Nanobody design against a conserved archaeal protein

The target was a conserved archaeal protein from Sulfolobus acidocaldarius.

Target sequence: MIRFTVCKDFPSHIKNQVWQIASDVKRMTEFWRGIKELNVVKNGDFYEGSVHFAFPASGKIRIEIENSLVRLVYLSGPMKGTQEISINETKLCSNWNVKLNFPYLLFERWIRDHFEQGARNALKRIVDSVQDSS

Starting nanobody, numbered sequentially along the chain: QVQLVESGGGLVQPGGSLRLSCAASRSISSFLYAGWYRQAPGKERESVASHFPLDYTEYADSVKGRFTISRDNAKNTVYLQMNSLKPEDTAVYYCTTLEKTSEPTSWGQGTQVTVSS

Predicted structure:
Amino acid sequence: MIRFTVCKDFPSHIKNQVWQIASDVKRMTEFWRGIKELNVVKNGDFYEGSVHFAFPASGKIRIEIENSLVRLVYLSGPMKGTQEISINETKLCSNWNVKLNFPYLLFERWIRDHFEQGARNALKRIVDSVQDSS
Amino acid sequence: QVQLVESGGGLVQPGGSLRLSCAASRSISSFLYAGWYRQAPGKERESVASHFPLDYTEYADSVKGRFTISRDNAKNTVYLQMNSLKPEDTAVYYCTTLEKTSEPTSWGQGTQVTVSS
Repeated sequence: MIRFTVCKDFPSHIKNQVWQIASDVKRMTEFWRGIKELNVVKNGDFYEGSVHFAFPASGKIRIEIENSLVRLVYLSGPMKGTQEISINETKLCSNWNVKLNFPYLLFERWIRDHFEQGARNALKRIVDSVQDSS
Repeated sequence: QVQLVESGGGLVQPGGSLRLSCAASRSISSFLYAGWYRQAPGKERESVASHFPLDYTEYADSVKGRFTISRDNAKNTVYLQMNSLKPEDTAVYYCTTLEKTSEPTSWGQGTQVTVSS
């Protein structure tokens, strides 16, 4: 079971711009570079479709958007579970709760390190994109 | 970012063999993933062979039993041994790697493999 939370601080006055970027599903692969391709369509209250990872695996995904929360639900492929992107006045956070399927379960420590560093990098890219453009 | 240089491509007759090499600018012992993709004209780039930690490997169905991926950590090199080559194996072959704690995949420039009589 892979469980962790990472956060990136930002000045409170840019919160709305940070969230606008962080919650933009169509731009997600610009910031989340562990995702090679995200093919989703809106279906009522959520997006659903397929996800292709940087390592050679793909699966089904659902993306739910709420006030201050985006939930990526991994339904099939290398893993099942959730990644939640959340925001408060000064922090953008990524919270992971996923179980790897065989064979990826065999090298879970490598994949956990990769997901954790990938999440730190994605949060930094999102915040930096707002700060660099202002 | 790691730099990758492929070599070993060329023209070979059906049934022949080639060994592709991918030299990395950095130690490959920490890589989460090393792999080979190929792209034929007019087709999408496809995964051919993957090497994960603990020597776990995966292959496309079309190459199982014919191709073997391996690593030589001392030489920082990833190999693709291609046996019993067929005309449908004709493509540009790309090496790709993923370090466990870094940016997404790195890619080489590609090496052409042509299987033709």

All structures and outcomes here come from computed predictions rather than measurements.

Trial 1 applied F52A/P53V/T101Q/P104Y to the starting design, and predicted binding was greatly reduced. The variant could not be placed reliably on the target. In the parent, CDR2 residues Phe52 and Pro53 together covered the target's Pro56, Tyr104, Phe107 and Trp110. Removing a phenyl ring from this hydrophobic patch was a plausible cause, though the two CDR3 mutations may have contributed. The starting design remained the parent.

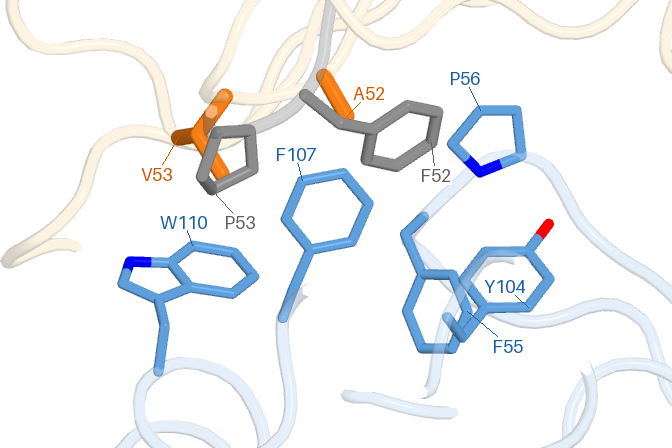
F52A/P53V beside target Pro56, Tyr104, Phe107 and Trp110, with old side chains in gray, new ones in orange and target residues in blue. Throughout, dashed lines are the polar contacts of just the one model drawn; the text follows the consensus of the predictions, so the two can differ.

In trial 2, L98I/K100R in CDR3 improved predicted binding. Ile98 kept the leucine's contacts with target Ala54 and Phe55 but no longer reached His114. Like the lysine, Arg100 lay against target Trp110 and hydrogen-bonded to His114 through the backbone, and it added a salt bridge to Asp113. That charge pair may have outweighed the repulsion from target Arg109 nearby, although neither mutation was made alone. This variant became the parent.

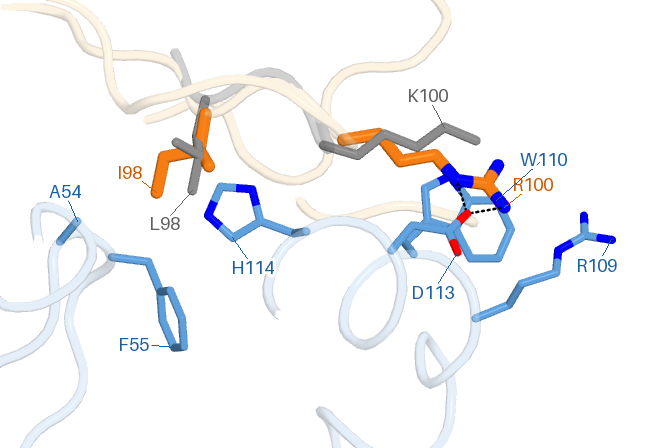
L98I/K100R with target Ala54, Phe55, Arg109, Trp110, Asp113 and His114.

Trial 3 introduced I28V/S102D, which sharply reduced predicted binding. Position 28 in CDR1 had no consistent target contact before or after. Asp102 exchanged the serine's backbone hydrogen bond to target His114 for contacts with Gly118, Asn121 and Arg125, including a salt bridge, while the binder's Arg100 lost part of its hold on Asp113 and His114. The new contacts looked favorable, but disturbing the loop's fit around His114 may have cost more. The parent was kept.

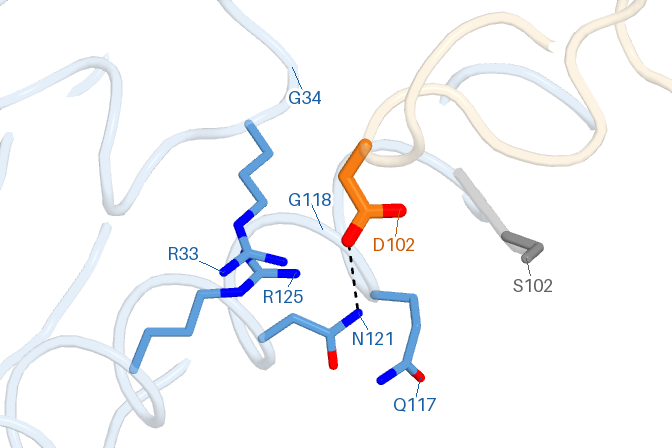
S102D near target Gly118, Asn121 and Arg125, with the old binder laid onto the new pose.

With Y56F/E58Y in trial 4, predicted binding was again much reduced. Phe56 in CDR2 retained the tyrosine's contacts with target Pro103 and Phe107 and added Phe102 and Leu106. Tyr58 settled against target Pro103, which the glutamate had only grazed. This broader hydrophobic packing did not explain the result, and both mutations were dropped.

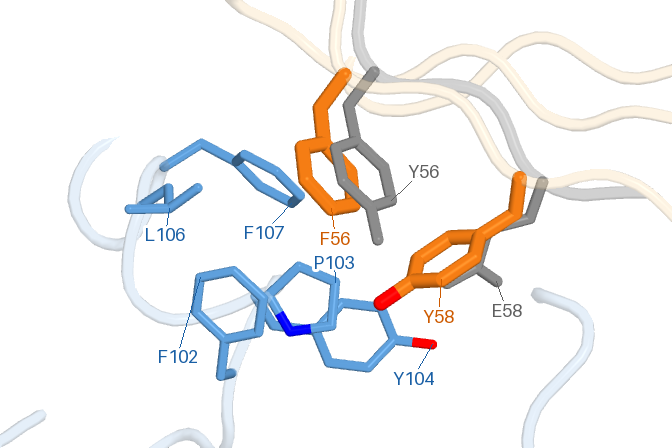
Y56F/E58Y with target Phe102, Pro103, Tyr104, Leu106 and Phe107.

Trial 5, I98L/E99P, greatly reduced predicted binding and left no dependable model of the complex. In the parent, Ile98 sat on target Ala54 and Phe55, and Glu99 made a backbone hydrogen bond to His114. Leucine had already fitted in the starting design, so its pairing with a backbone-restricting proline may have been the difficulty in this version of CDR3. Neither was retained.

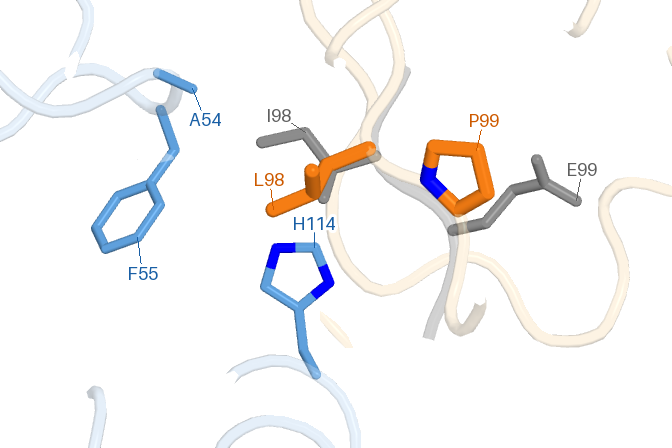
I98L/E99P laid onto the earlier design's pose, near target Ala54, Phe55 and His114.

Trial 6 combined Y56V/S102Y. Predicted binding was strongly reduced, and the binder's position became uncertain. Valine removed the ring that had rested on target Pro103 and Phe107, while tyrosine put a bulky group where the small Ser102 had approached target His114. Either could have spoiled the fit, and the parent stood.

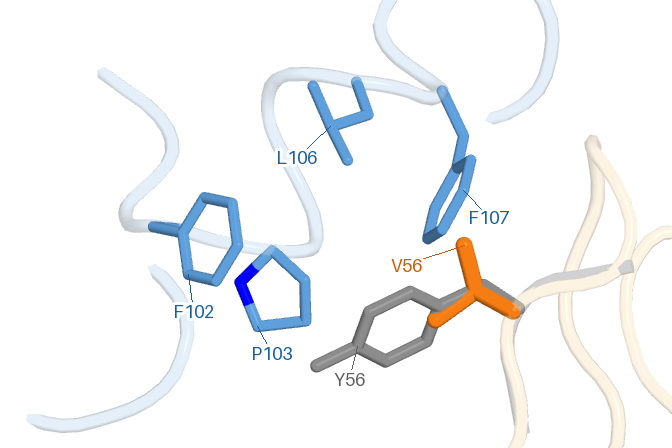
Y56V laid onto the earlier design's pose, near target Phe102, Pro103, Leu106 and Phe107.

In trial 7, S50T/P53D/L54I/R100N reduced predicted binding by a wide margin, without yielding a credible pose. Binder positions 50 and 54 were peripheral in the parent. Asp53, however, put a charge where proline had met target Phe107 and Trp110, and the shorter, neutral Asn100 could not reproduce the arginine's salt bridge to target Asp113. These were the likelier causes, and the set was discarded.

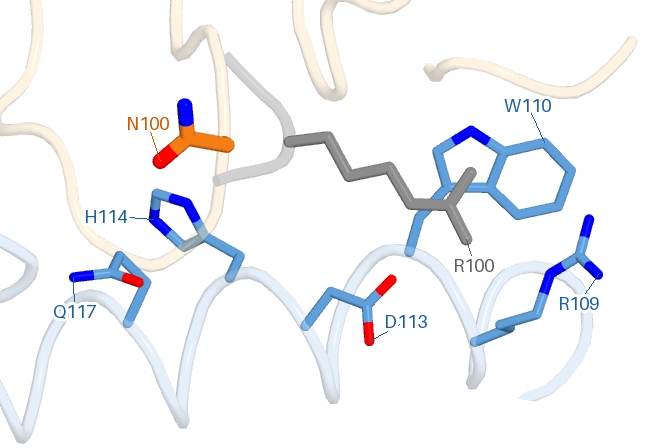
R100N laid onto the earlier design's pose, near target Arg109, Trp110, Asp113 and His114.

Trial 8 made S30G/S102T and left predicted binding essentially unchanged. Position 30 in CDR1 only brushed target Trp110 as either residue. Thr102 lost the serine's backbone hydrogen bond to target His114, and the binder's Glu103 traded its hydrogen bond to Asn121 for contact with Gly118. A small hydroxyl side chain seemed tolerable at 102 even without the His114 bond. The parent was not replaced.

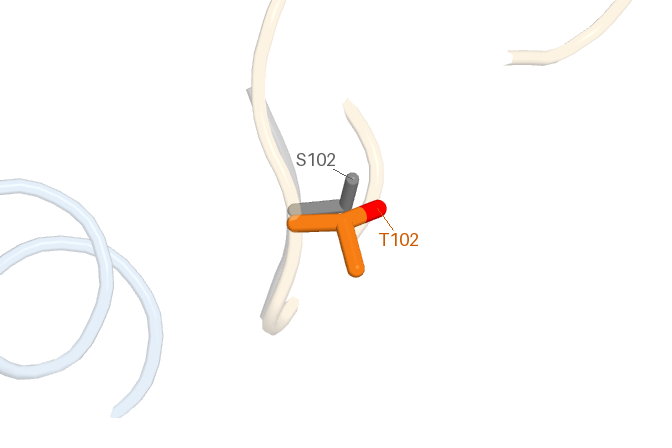
S102T, with no target residue close enough to be drawn.

P53E/L54R, in trial 9, greatly reduced predicted binding, and no trustworthy complex emerged. It placed adjacent charges in CDR2, beside target Phe107 and Trp110. As with valine and aspartate earlier, replacing Pro53 removed a rigid nonpolar ring that may both shape the loop and suit those aromatics, though it was never replaced alone. The parent carried on.

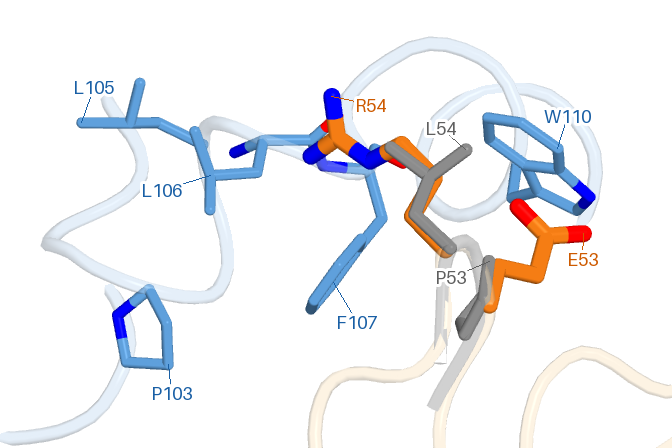
P53E/L54R laid onto the earlier design's pose, near target Leu106, Phe107 and Trp110.

For trial 10, the mutations were E103D/P104E, and predicted binding was improved. The shorter Asp103 preserved the hydrogen bond to target Asn121 and the salt bridge to Arg125, and also contacted Gly118. Where Pro104 had made no lasting contact, Glu104 formed salt bridges with target Arg33 and Arg125. Matching this basic patch with neighboring acids probably outweighed the loss of some backbone hydrogen bonding from binder residues 99 and 100 to His114. Both mutations passed into the new parent.

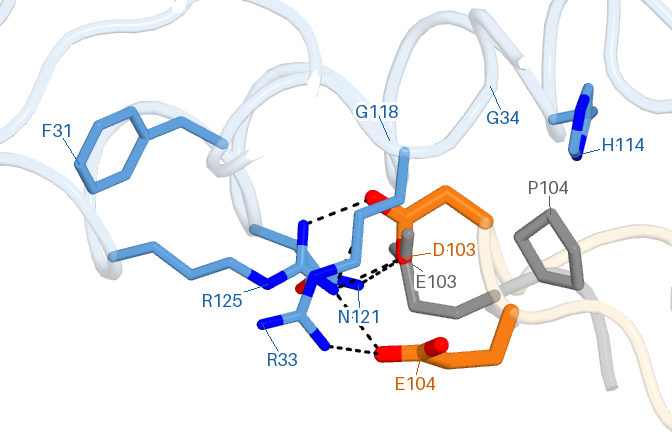
E103D/P104E with target Arg33, Gly118, Asn121 and Arg125.

Trial 11 brought L54V/I98L/D103E/T105S, under which predicted binding was reduced. Binder positions 54 and 105 stayed at the margin of the interface. Leu98 added contact with target His114, and Glu103 kept the aspartate's polar interactions while reaching target Arg33. Meanwhile, the binder's Tyr33 and Phe52 lost contact with target Phe55, though Leu32 gained it. This repacking may have been less favorable, but no single cause stood out. None of the mutations was adopted here.

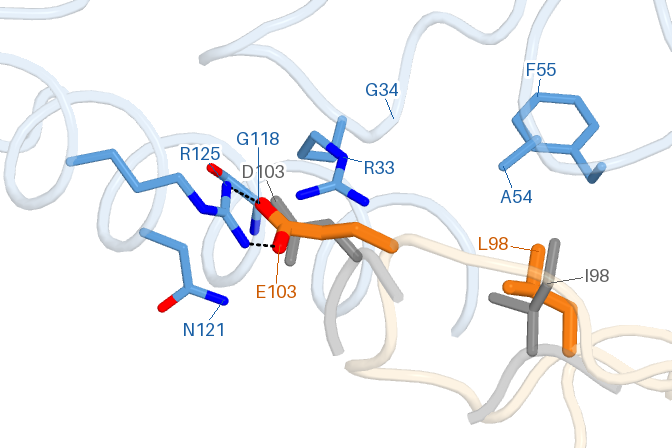
I98L/D103E with target Arg33, Ala54, Phe55, Asn121 and Arg125.

Trial 12 tested F31M/L54V/E99P/T101D and improved predicted binding. Met31, Val54 and Asp101 only skimmed the target, near Trp110, Leu106 and Phe107, and Gln117 respectively, much like their predecessors. Pro99 made a backbone hydrogen bond to target His114, which Glu99 had only lightly touched in this parent. Proline may have steadied a loop that, unlike the one in trial 5, contained Ile98, Asp103 and Glu104. The gain could not be assigned to one mutation, and all four were carried forward.

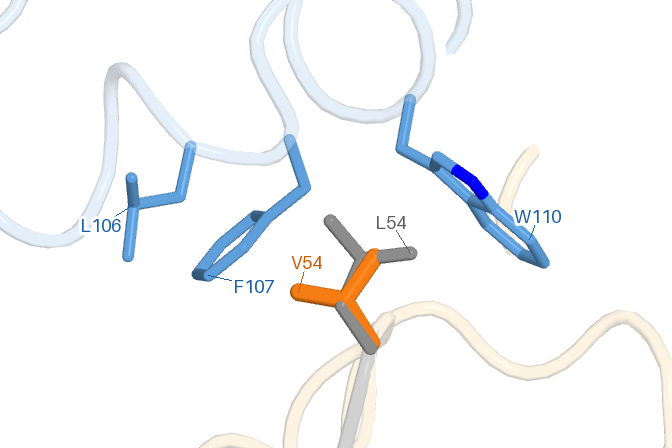
L54V with target Leu106, Phe107 and Trp110.

In trial 13, D101E/S102G/E104Y/T105N greatly reduced predicted binding. Tyr104 lost the glutamate's salt bridges to target Arg33 and Arg125 and found nothing to replace them. The longer Glu101 reached target Gln117 but brought its negative charge close to Asp113. Gly102 kept the backbone hydrogen bond to target His114, and Asn105 remained marginal. Poorer charge matching was the most plausible explanation, and the parent stayed in place.

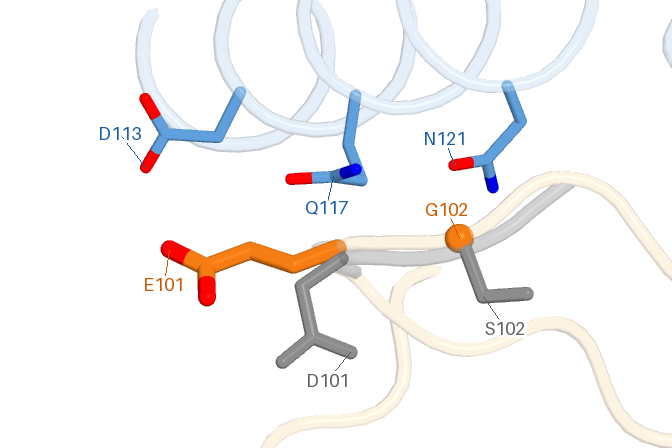
D101E/S102G with target Asp113, Gln117 and Asn121.

After S102V/D103E in trial 14, predicted binding was heavily reduced. Val102 lost the serine's backbone hydrogen bond to target His114, and the binder's Arg100 lost its bond to that residue's backbone. Glu103 contacted the same target residues as the aspartate. Since the similarly shaped threonine had been tolerated at 102, the missing hydroxyl, the longer acid or their combination may have shifted the loop. The variant was set aside.

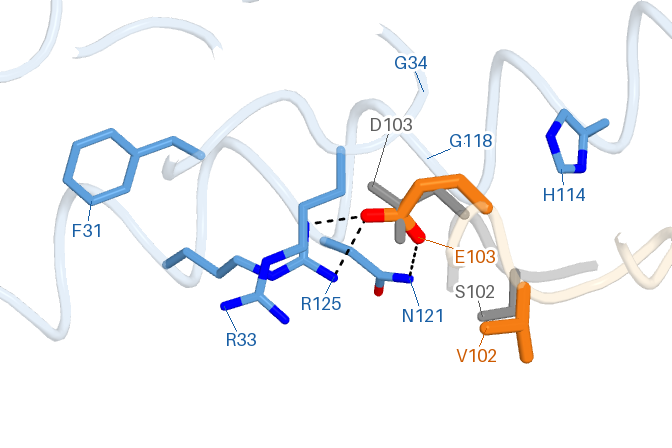
S102V/D103E with target Arg33, His114, Gly118, Asn121 and Arg125.

Trial 15 paired Y56P/D103L, greatly reducing predicted binding and leaving the pose unresolved. Proline removed the aromatic ring that had met target Pro103 and Phe107. Leucine could supply neither the aspartate's hydrogen bond to target Asn121 nor its salt bridge to Arg125. Either loss could have been responsible, and the parent was retained.

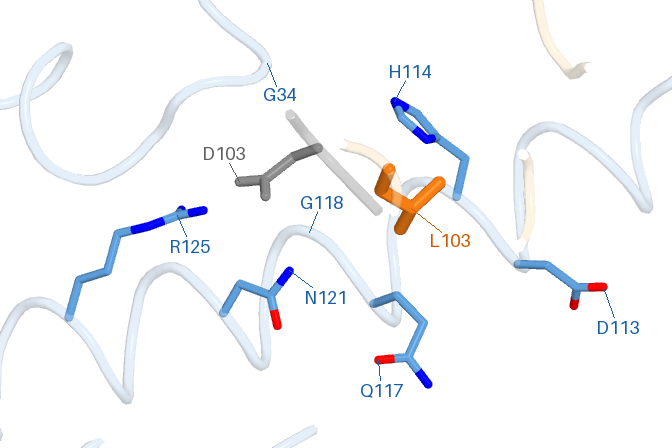
D103L laid onto the earlier design's pose, near target Gly118, Asn121 and Arg125.

The best design overall came from trial 12 and carried F31M/L54V/L98I/E99P/K100R/T101D/E103D/P104E. Its predicted binding was greatly improved over the start, and its interface was modelled with confidence.

Final nanobody: QVQLVESGGGLVQPGGSLRLSCAASRSISSMLYAGWYRQAPGKERESVASHFPVDYTEYADSVKGRFTISRDNAKNTVYLQMNSLKPEDTAVYYCTTIPRDSDETSWGQGTQVTVSS

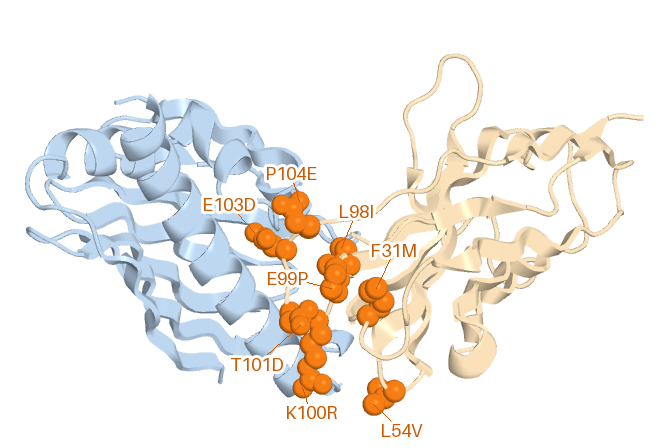
The final complex, with the target in pale blue, the binder in pale orange and side chains that differ from the start as orange spheres.

The predictions favored nonpolar and aromatic side chains over the target's hydrophobic surface. Binder Phe52, Pro53 and Tyr56 surrounded target Phe107 and reached Pro103, Tyr104 and Trp110. Binder Tyr33, Ser47 and Ile98 together covered target Ala54, Phe55 and Pro56, while Leu32 met Ile111 and His114.

In CDR3, they favored backbone hydrogen bonds from Pro99, Arg100 and Ser102 to target His114, along with matched charges: arginine at 100 for target Asp113, and aspartate at 103 and glutamate at 104 for the patch formed by target Arg33, Asn121 and Arg125. Position 102 appeared to suit a small hydroxyl side chain.

The changes to avoid, judging from mutations always made in combination, were losing the rings at binder positions 52, 53 and 56, putting charge at 53, placing bulky or acidic residues at 102, and neutralizing 100, 103 or 104. Additional contacts alone did not guarantee better predicted binding.